The target is a DUF3599 family protein.

Target sequence: MAMIPMKQSVTIQRKGEPDEWGEGGVPTSFTLKCRVDERTQVVQNQLGDEVVSGMEILFNKFPDVRYDDVIEYTNELGVTIRRTPIKIEPVRMINGKPTLTAVHL

Starting minibinder sequence: PSIFDLIAMVRRALDRGDAERAARALYRAVVQLEAHGRRNRRYFRRVARQLFRVFERLFEYVEENRAPSSITTLAYASYSYYEDIMAEAEAEDQ

Co-folded model of the target and the binder:
């Protein structure tokens, strides 16, 4: 559907997983379409602590994003932000239907 | 209220620049469409077309005005669900 206004992109930078001998894996990098909202919010992290987030990213349904990824976004002013997710939160309709995932940085 | 009543509420809210009320009414319309909307094919197609047009208006407003995060998320979530309903209905017509 051509109407979806998720026309921004972020780069996911992921460390490779070491093999069973402890040798480093190959880093990977890929892009995902999304909507970025650079706003201050208070969110709970994985430990239940309240933390200040400076950016919220909406992805369709279930993006390939992990807590140990570095997410890179360059805004319209040419400022590049590189951060690891504070919170990865699926968004559901009241009937439980999955729709989006919100990632807070 | 019927789905058409909710669509009318979306239109009135958008005419007034009230994106929050528009997004909430549209969310309700999509939920009601999933629950009740597919019993009559002609009715469903009419409702779906009107919903698409008010979604277009809402997204234009949200993007141009940098609407609050909660309103934006609600609009995007509602549209994702609307698309699933449309895809499911198309599959049933096959």
């Amino acid at each position: 559907m051509a109407m979806i206004p998720m026309k921004q992109s972020v780069t996911i930078q992921r460390k490779g997983e070491p093999d069973e001998w402890g040798e480093g894996g190959v880093p990977t990098s890929f892009t995902l379409k999304c909507r970025v909202d650079e706003r201050t919010q208070v969110v709970q992290n994985q430990l239940g602590d309240e933390v200040v987030s400076g950016m919220e990213i909406l992805f369709n349904k279930f993006p390939d994003v992990r807590y140990d990824d570095v997410i890179e976004y360059t805004n319209e002013l040419g400022v590049t932000i590189r951060r690891t997710p504070i919170k990865i939160e699926p968004v559901r309709m009241i009937n439980g239907k999955p729709t989006l995932t919100a990632v807070h940085l | 209220p019927s789905i058409f009543d909710l669509i009318a509420m979306v239109r009135r809210a958008l005419d007034r620049g009230d994106a929050e009320r528009a997004a909430r009414a549209l969310y309700r319309a999509v939920v009601q469409l999933e629950a009740h909307g597919r019993r009559n094919r002609r009715y469903f197609r009419r409702v779906a077309r009107q919903l698409f047009r008010v979604f277009e208006r809402l997204f234009e407003y949200v993007e141009e005005n940098r609407a609050p995060s909660s309103i934006t998320t609600l609009a995007y979530a509602s549209y994702s669900y609307y698309e699933d309903i449309m895809a499911e209905a198309e599959a049933e017509d096959q």

All structures and binding outcomes described here are computational predictions, not measurements.

The first variant carries A77Q, and its predicted affinity rises above that of the starting design. In binder helix 4, Ala77 rests against target Thr99 and Leu100. The longer glutamine keeps both contacts, reaches target Val91 and Met93, and hydrogen bonds to the backbone of Arg92, which plausibly explains the gain. Elsewhere, binder Ser80 gains hydrogen bonds to target Lys61, while the binder loop at Arg66 and Ala67 loses its links to target Asp37 and Arg39. This variant becomes the reference, on which further mutations are made and judged.

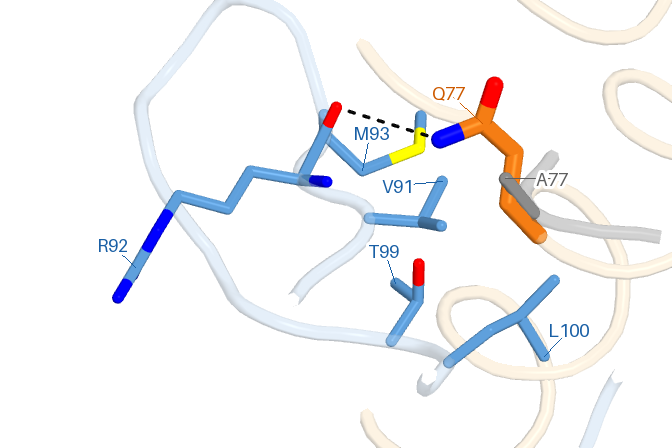
A77Q beside target Val91, Arg92, Met93, Thr99 and Leu100, with the old side chain gray, the new one orange and target residues blue. Here and below, any dashes link polar atoms that lie close in one sampled model; the text goes by what most predictions agree on, which may be fewer bonds.

V62W leaves predicted affinity essentially unchanged. Val62, in binder helix 3, only grazes target Arg35, and tryptophan finds no lasting contact despite its size. The reference keeps valine.

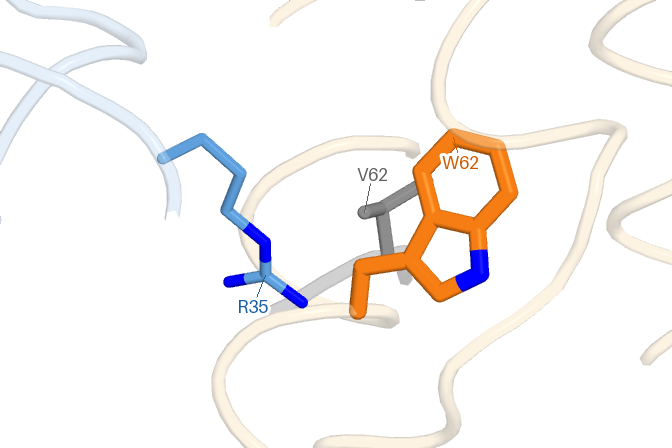
V62W with target Arg35.

With Y81W, predicted affinity falls sharply. Tyr81 of binder helix 4 lies against target Met93 and Lys97 and hydrogen bonds to Asn95. The variant cannot be placed reliably on the target, so its contacts are unknown; the larger indole may not fit the space that tyrosine occupies.

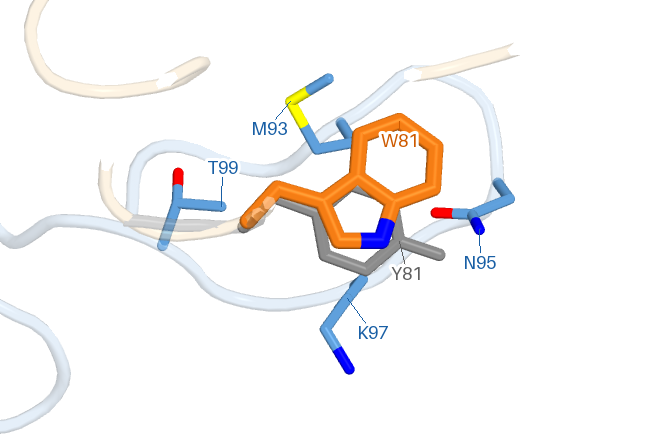
Y81W with target Met93, Asn95, Lys97 and Thr99.

S80H causes a large decrease in predicted affinity. Ser80, in binder helix 4, sits against target Thr99 and hydrogen bonds to its backbone, as well as to target Asn60 and Lys61. No dependable binding arrangement emerges with histidine, whose ring is probably too bulky for this close polar site.

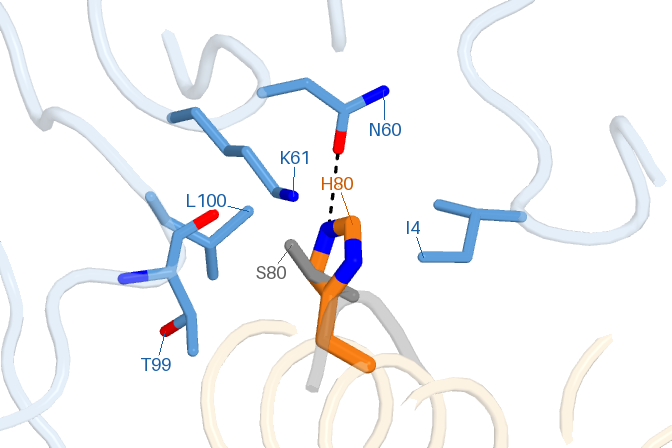
S80H with target Ile4, Asn60, Lys61, Thr99 and Leu100.

Predicted affinity holds steady with Y27L. From binder helix 2, Tyr27 touches target Met93 and Ile94 and hydrogen bonds to the Ile94 backbone, whereas leucine retains only the Met93 contact. Salt bridges appear from binder Glu34 to target Lys97 and from binder Arg66 to target Asp37, perhaps offsetting the loss. The mutation is not carried forward.

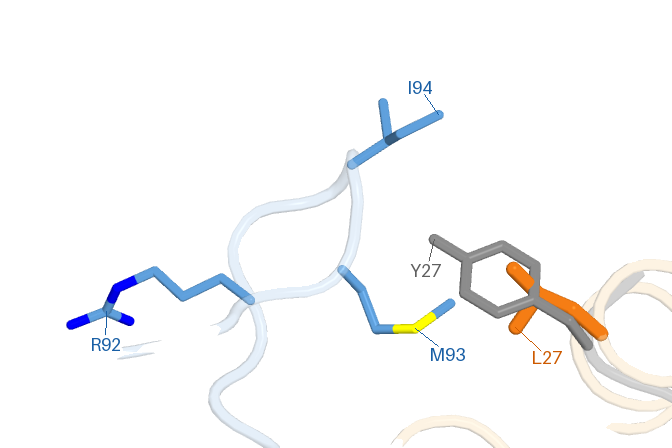
Y27L with target Arg92, Met93 and Ile94.

The Y79F variant roughly matches the reference in predicted affinity. Tyr79 of binder helix 4 meets Met3 and Ile4 near the target's N terminus. Phenylalanine preserves these contacts and adds target Ala2, suggesting that the ring suffices without the hydroxyl. Tyrosine stays in the reference.

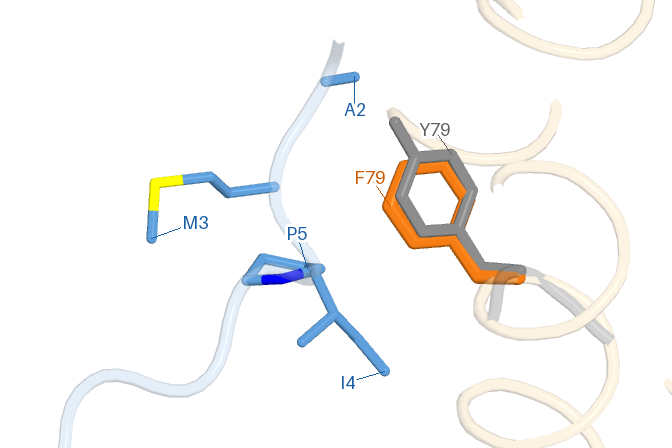
Y79F with target Ala2, Met3, Ile4 and Pro5.

Y81F makes no appreciable difference to predicted affinity and is set aside. Phenylalanine still lies against target Met93 and Lys97 but cannot hydrogen bond to Asn95. That bond therefore appears dispensable, and the drop with tryptophan more likely reflects ring size or shape than the missing hydroxyl.

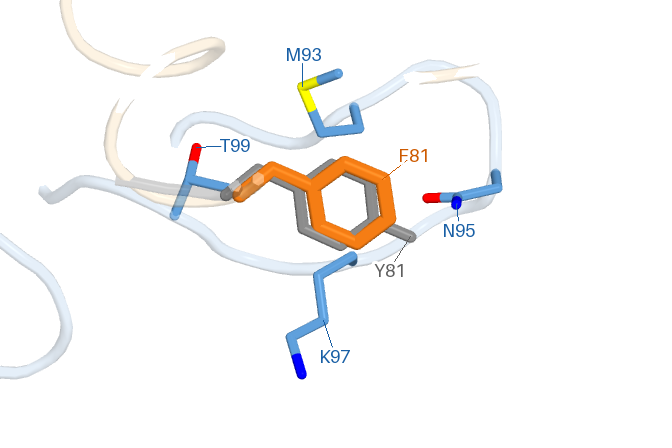
Y81F with target Met93, Asn95, Lys97 and Thr99.

With T72I, predicted affinity increases. In the reference, Thr72 of binder helix 4 makes only marginal contact with target Arg35, whereas isoleucine settles against it. A larger nonpolar side chain may suit the aliphatic stretch of this arginine. The binder loop also recovers the salt bridge from Arg66 to target Asp37 and the hydrogen bond from the Ala67 backbone to target Arg39, although Arg66 again approaches the like charge of Arg39. The reference is now T72I/A77Q.

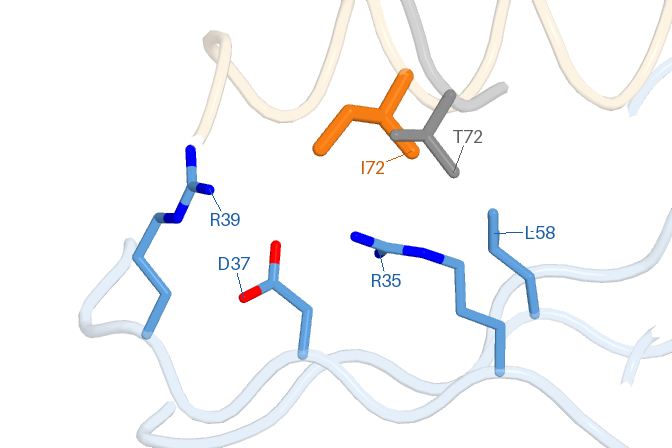
T72I with target Arg35, Asp37, Arg39 and Leu58.

Predicted affinity falls steeply with S80E. The small hydroxyl of binder Ser80 lies among target Asn60, Lys61 and Thr99. Glutamate could in principle pair with the lysine, but the variant yields no trustworthy model of the complex. Together with the histidine result, this suggests too little room for a large side chain, even one of complementary charge.

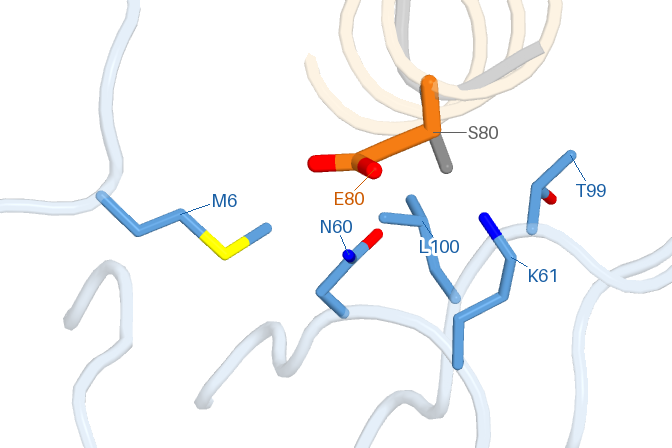
S80E laid onto the earlier design's pose, with target Met6, Asn60, Lys61, Thr99 and Leu100.

For Q77W, predicted affinity decreases greatly. Binder Gln77 fits among target Val91, Met93, Thr99 and Leu100 while hydrogen bonding to the Arg92 backbone. How the tryptophan variant would sit is unresolved. Although the surroundings are largely hydrophobic, they seem to accept a slim, flexible side chain far more readily than a broad, rigid one.

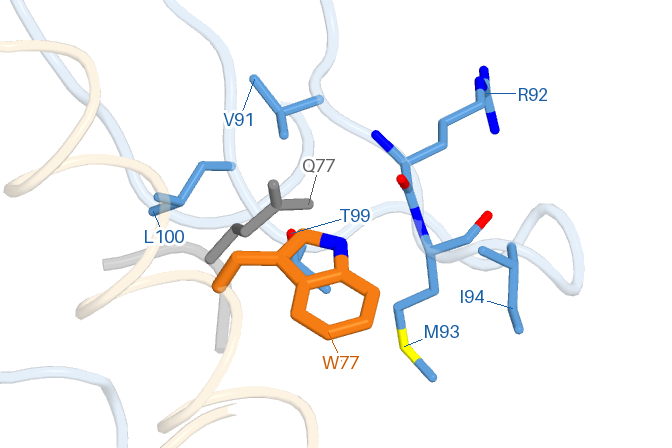
Q77W with target Val91, Arg92, Met93, Ile94, Thr99 and Leu100.

R66Y leaves predicted affinity about level. In the binder loop preceding helix 4, Arg66 forms a salt bridge with target Asp37 and a hydrogen bond to the Glu38 backbone, but lies near the positively charged target Arg39. Tyrosine gives up both bonds and leans against Arg39 instead. New packing and relief of repulsion may balance the lost polar contacts. The reference retains arginine.

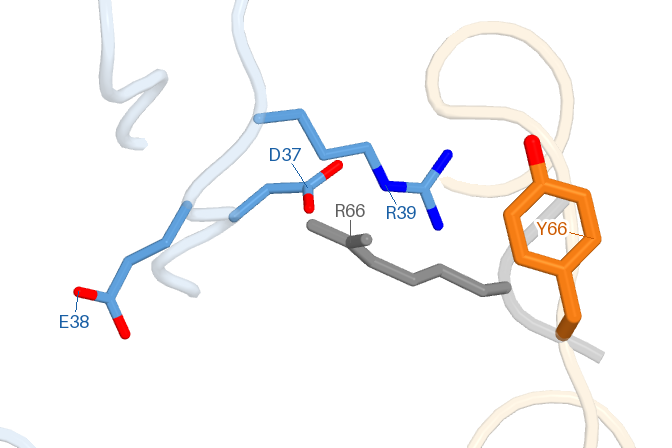
R66Y with target Asp37, Glu38 and Arg39.

The F59S variant shows no clear change in predicted affinity and is not adopted. Phe59 of binder helix 3 contacts target Met3 and Ile4, while serine has no persistent partner. Binder Tyr76 also gains target Ile4 and loses Met6 and Leu58. The phenyl ring at position 59 apparently contributes less than its contacts would suggest.

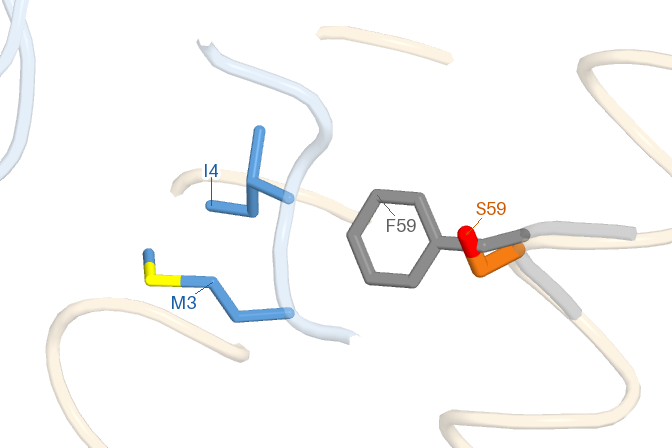
F59S with target Met3 and Ile4.

With F59A, predicted affinity again stays close to that of the reference, which keeps phenylalanine. Alanine merely brushes target Met3 and no longer reaches Ile4. Since small polar and small nonpolar residues are both tolerated, bulk seems unnecessary here.

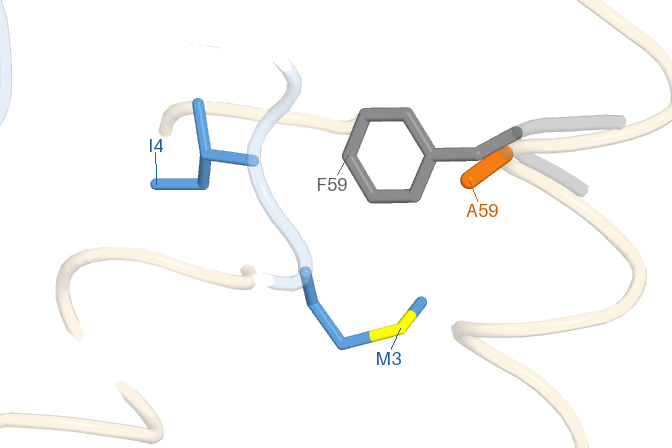
F59A with target Met3 and Ile4.

F52E has little effect on predicted affinity and is not kept. Phe52, in binder helix 3, touches target Met3, whereas glutamate makes no stable contact. Binder Glu56 and Phe59 also lose Met3, while binder Ser69 gains a hydrogen bond to target Asp37. Packing between helix 3 and the target's N terminus thus appears to be a minor contribution.

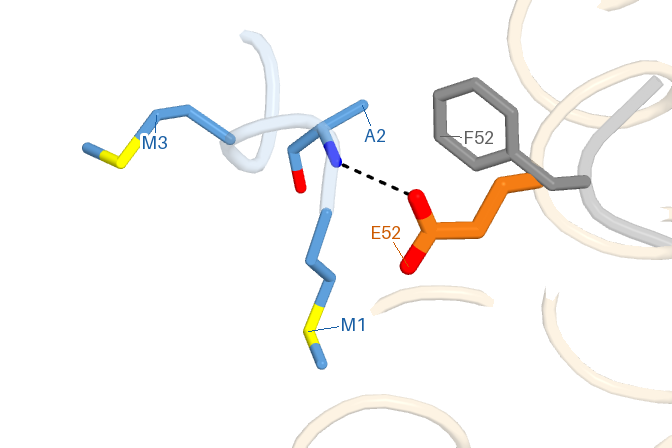
F52E with target Met1, Ala2 and Met3.

Predicted affinity is much the same with F59Y. Tyrosine maintains the contact that binder Phe59 makes with target Met3 but loses Ile4, and binder Ser69 exchanges a hydrogen bond to target Glu56 for one to target Asp37. Position 59 seems indifferent to the side chains tried, and the reference stands.

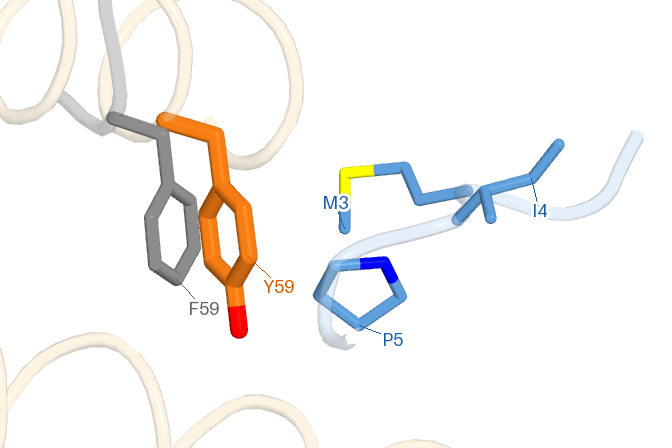
F59Y with target Met3, Ile4 and Pro5.

For S78T, predicted affinity neither rises nor falls appreciably. Ser78 of binder helix 4 only skims target Met93, and threonine makes no sustained contact, so the added methyl group probably has nothing to engage. Serine is retained.

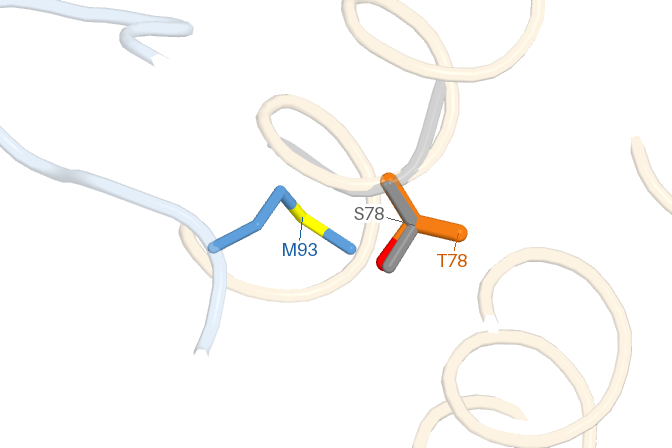
S78T with target Met93.

L74M brings a rise in predicted affinity. Neither leucine nor methionine at this position in binder helix 4 is in consistent contact with the target. Binder Ser69 shifts its hydrogen bond from target Glu56 to target Asp37, but the same shift accompanies F59Y without benefit, so the contacts do not explain the gain. The mutation joins the reference.

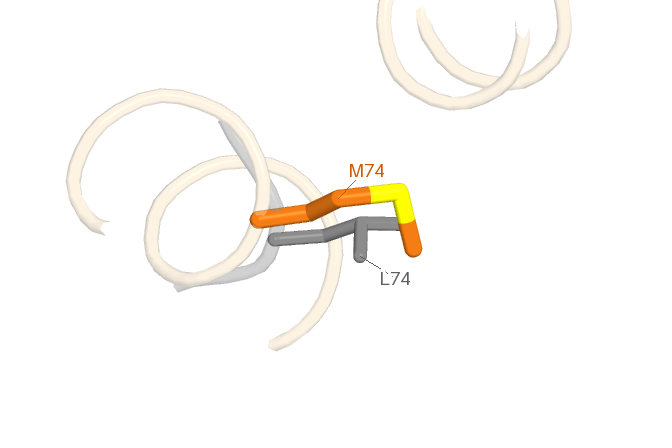
L74M, with no target residue near enough to be drawn.

With S80T, predicted affinity remains about the same. Threonine stays against target Thr99 but lacks the hydrogen bonds that binder Ser80 makes to target Asn60, Lys61 and the Thr99 backbone. Set beside the histidine and glutamate variants, this suggests that small size matters more here than those bonds. The reference keeps serine.

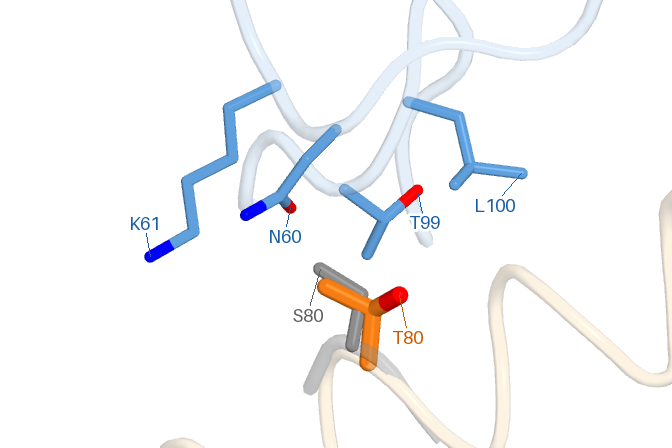
S80T with target Asn60, Lys61, Thr99 and Leu100.

The best design overall is T72I/L74M/A77Q. Its predicted affinity is far higher than that of the starting design, and its interface is modelled with confidence.

Final sequence: PSIFDLIAMVRRALDRGDAERAARALYRAVVQLEAHGRRNRRYFRRVARQLFRVFERLFEYVEENRAPSSIITMAYQSYSYYEDIMAEAEAEDQ

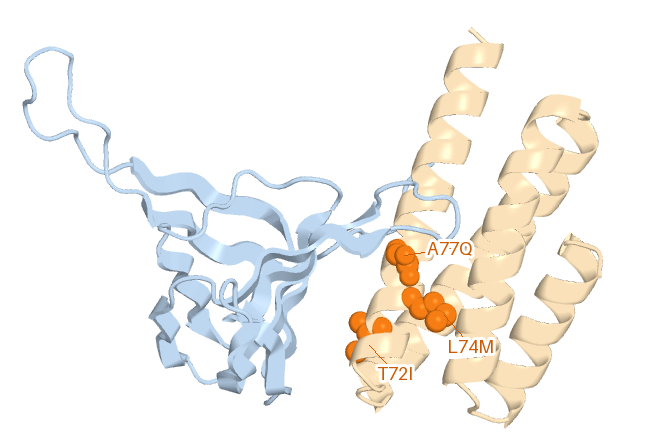
The final complex, with the target pale blue, the binder pale orange and the side chains that differ from the start as orange spheres.

Against this target, the predictions favor an interface carried mainly by binder helix 4. They prefer glutamine at position 77, long enough to reach target Val91, Met93 and the Arg92 backbone, and nonpolar isoleucine at 72 against target Arg35. Position 80 suits a small serine or threonine beside target Thr99, and position 81 a tyrosine or phenylalanine against target Met93 and Lys97. Methionine is favored at 74, for no evident structural reason. Binder Tyr76, which contacts target Met6, Arg35, Leu58 and Leu100, and binder Asp84, which pairs with target Lys61, also belong to this face, but their importance is untested.

The substitutions tried at binder positions 27, 52, 59, 62, 66, 78 and 79 make little predicted difference. What the predictions disfavor is excess bulk on the contact face of helix 4: tryptophan at 77 or 81, and histidine or glutamate at 80.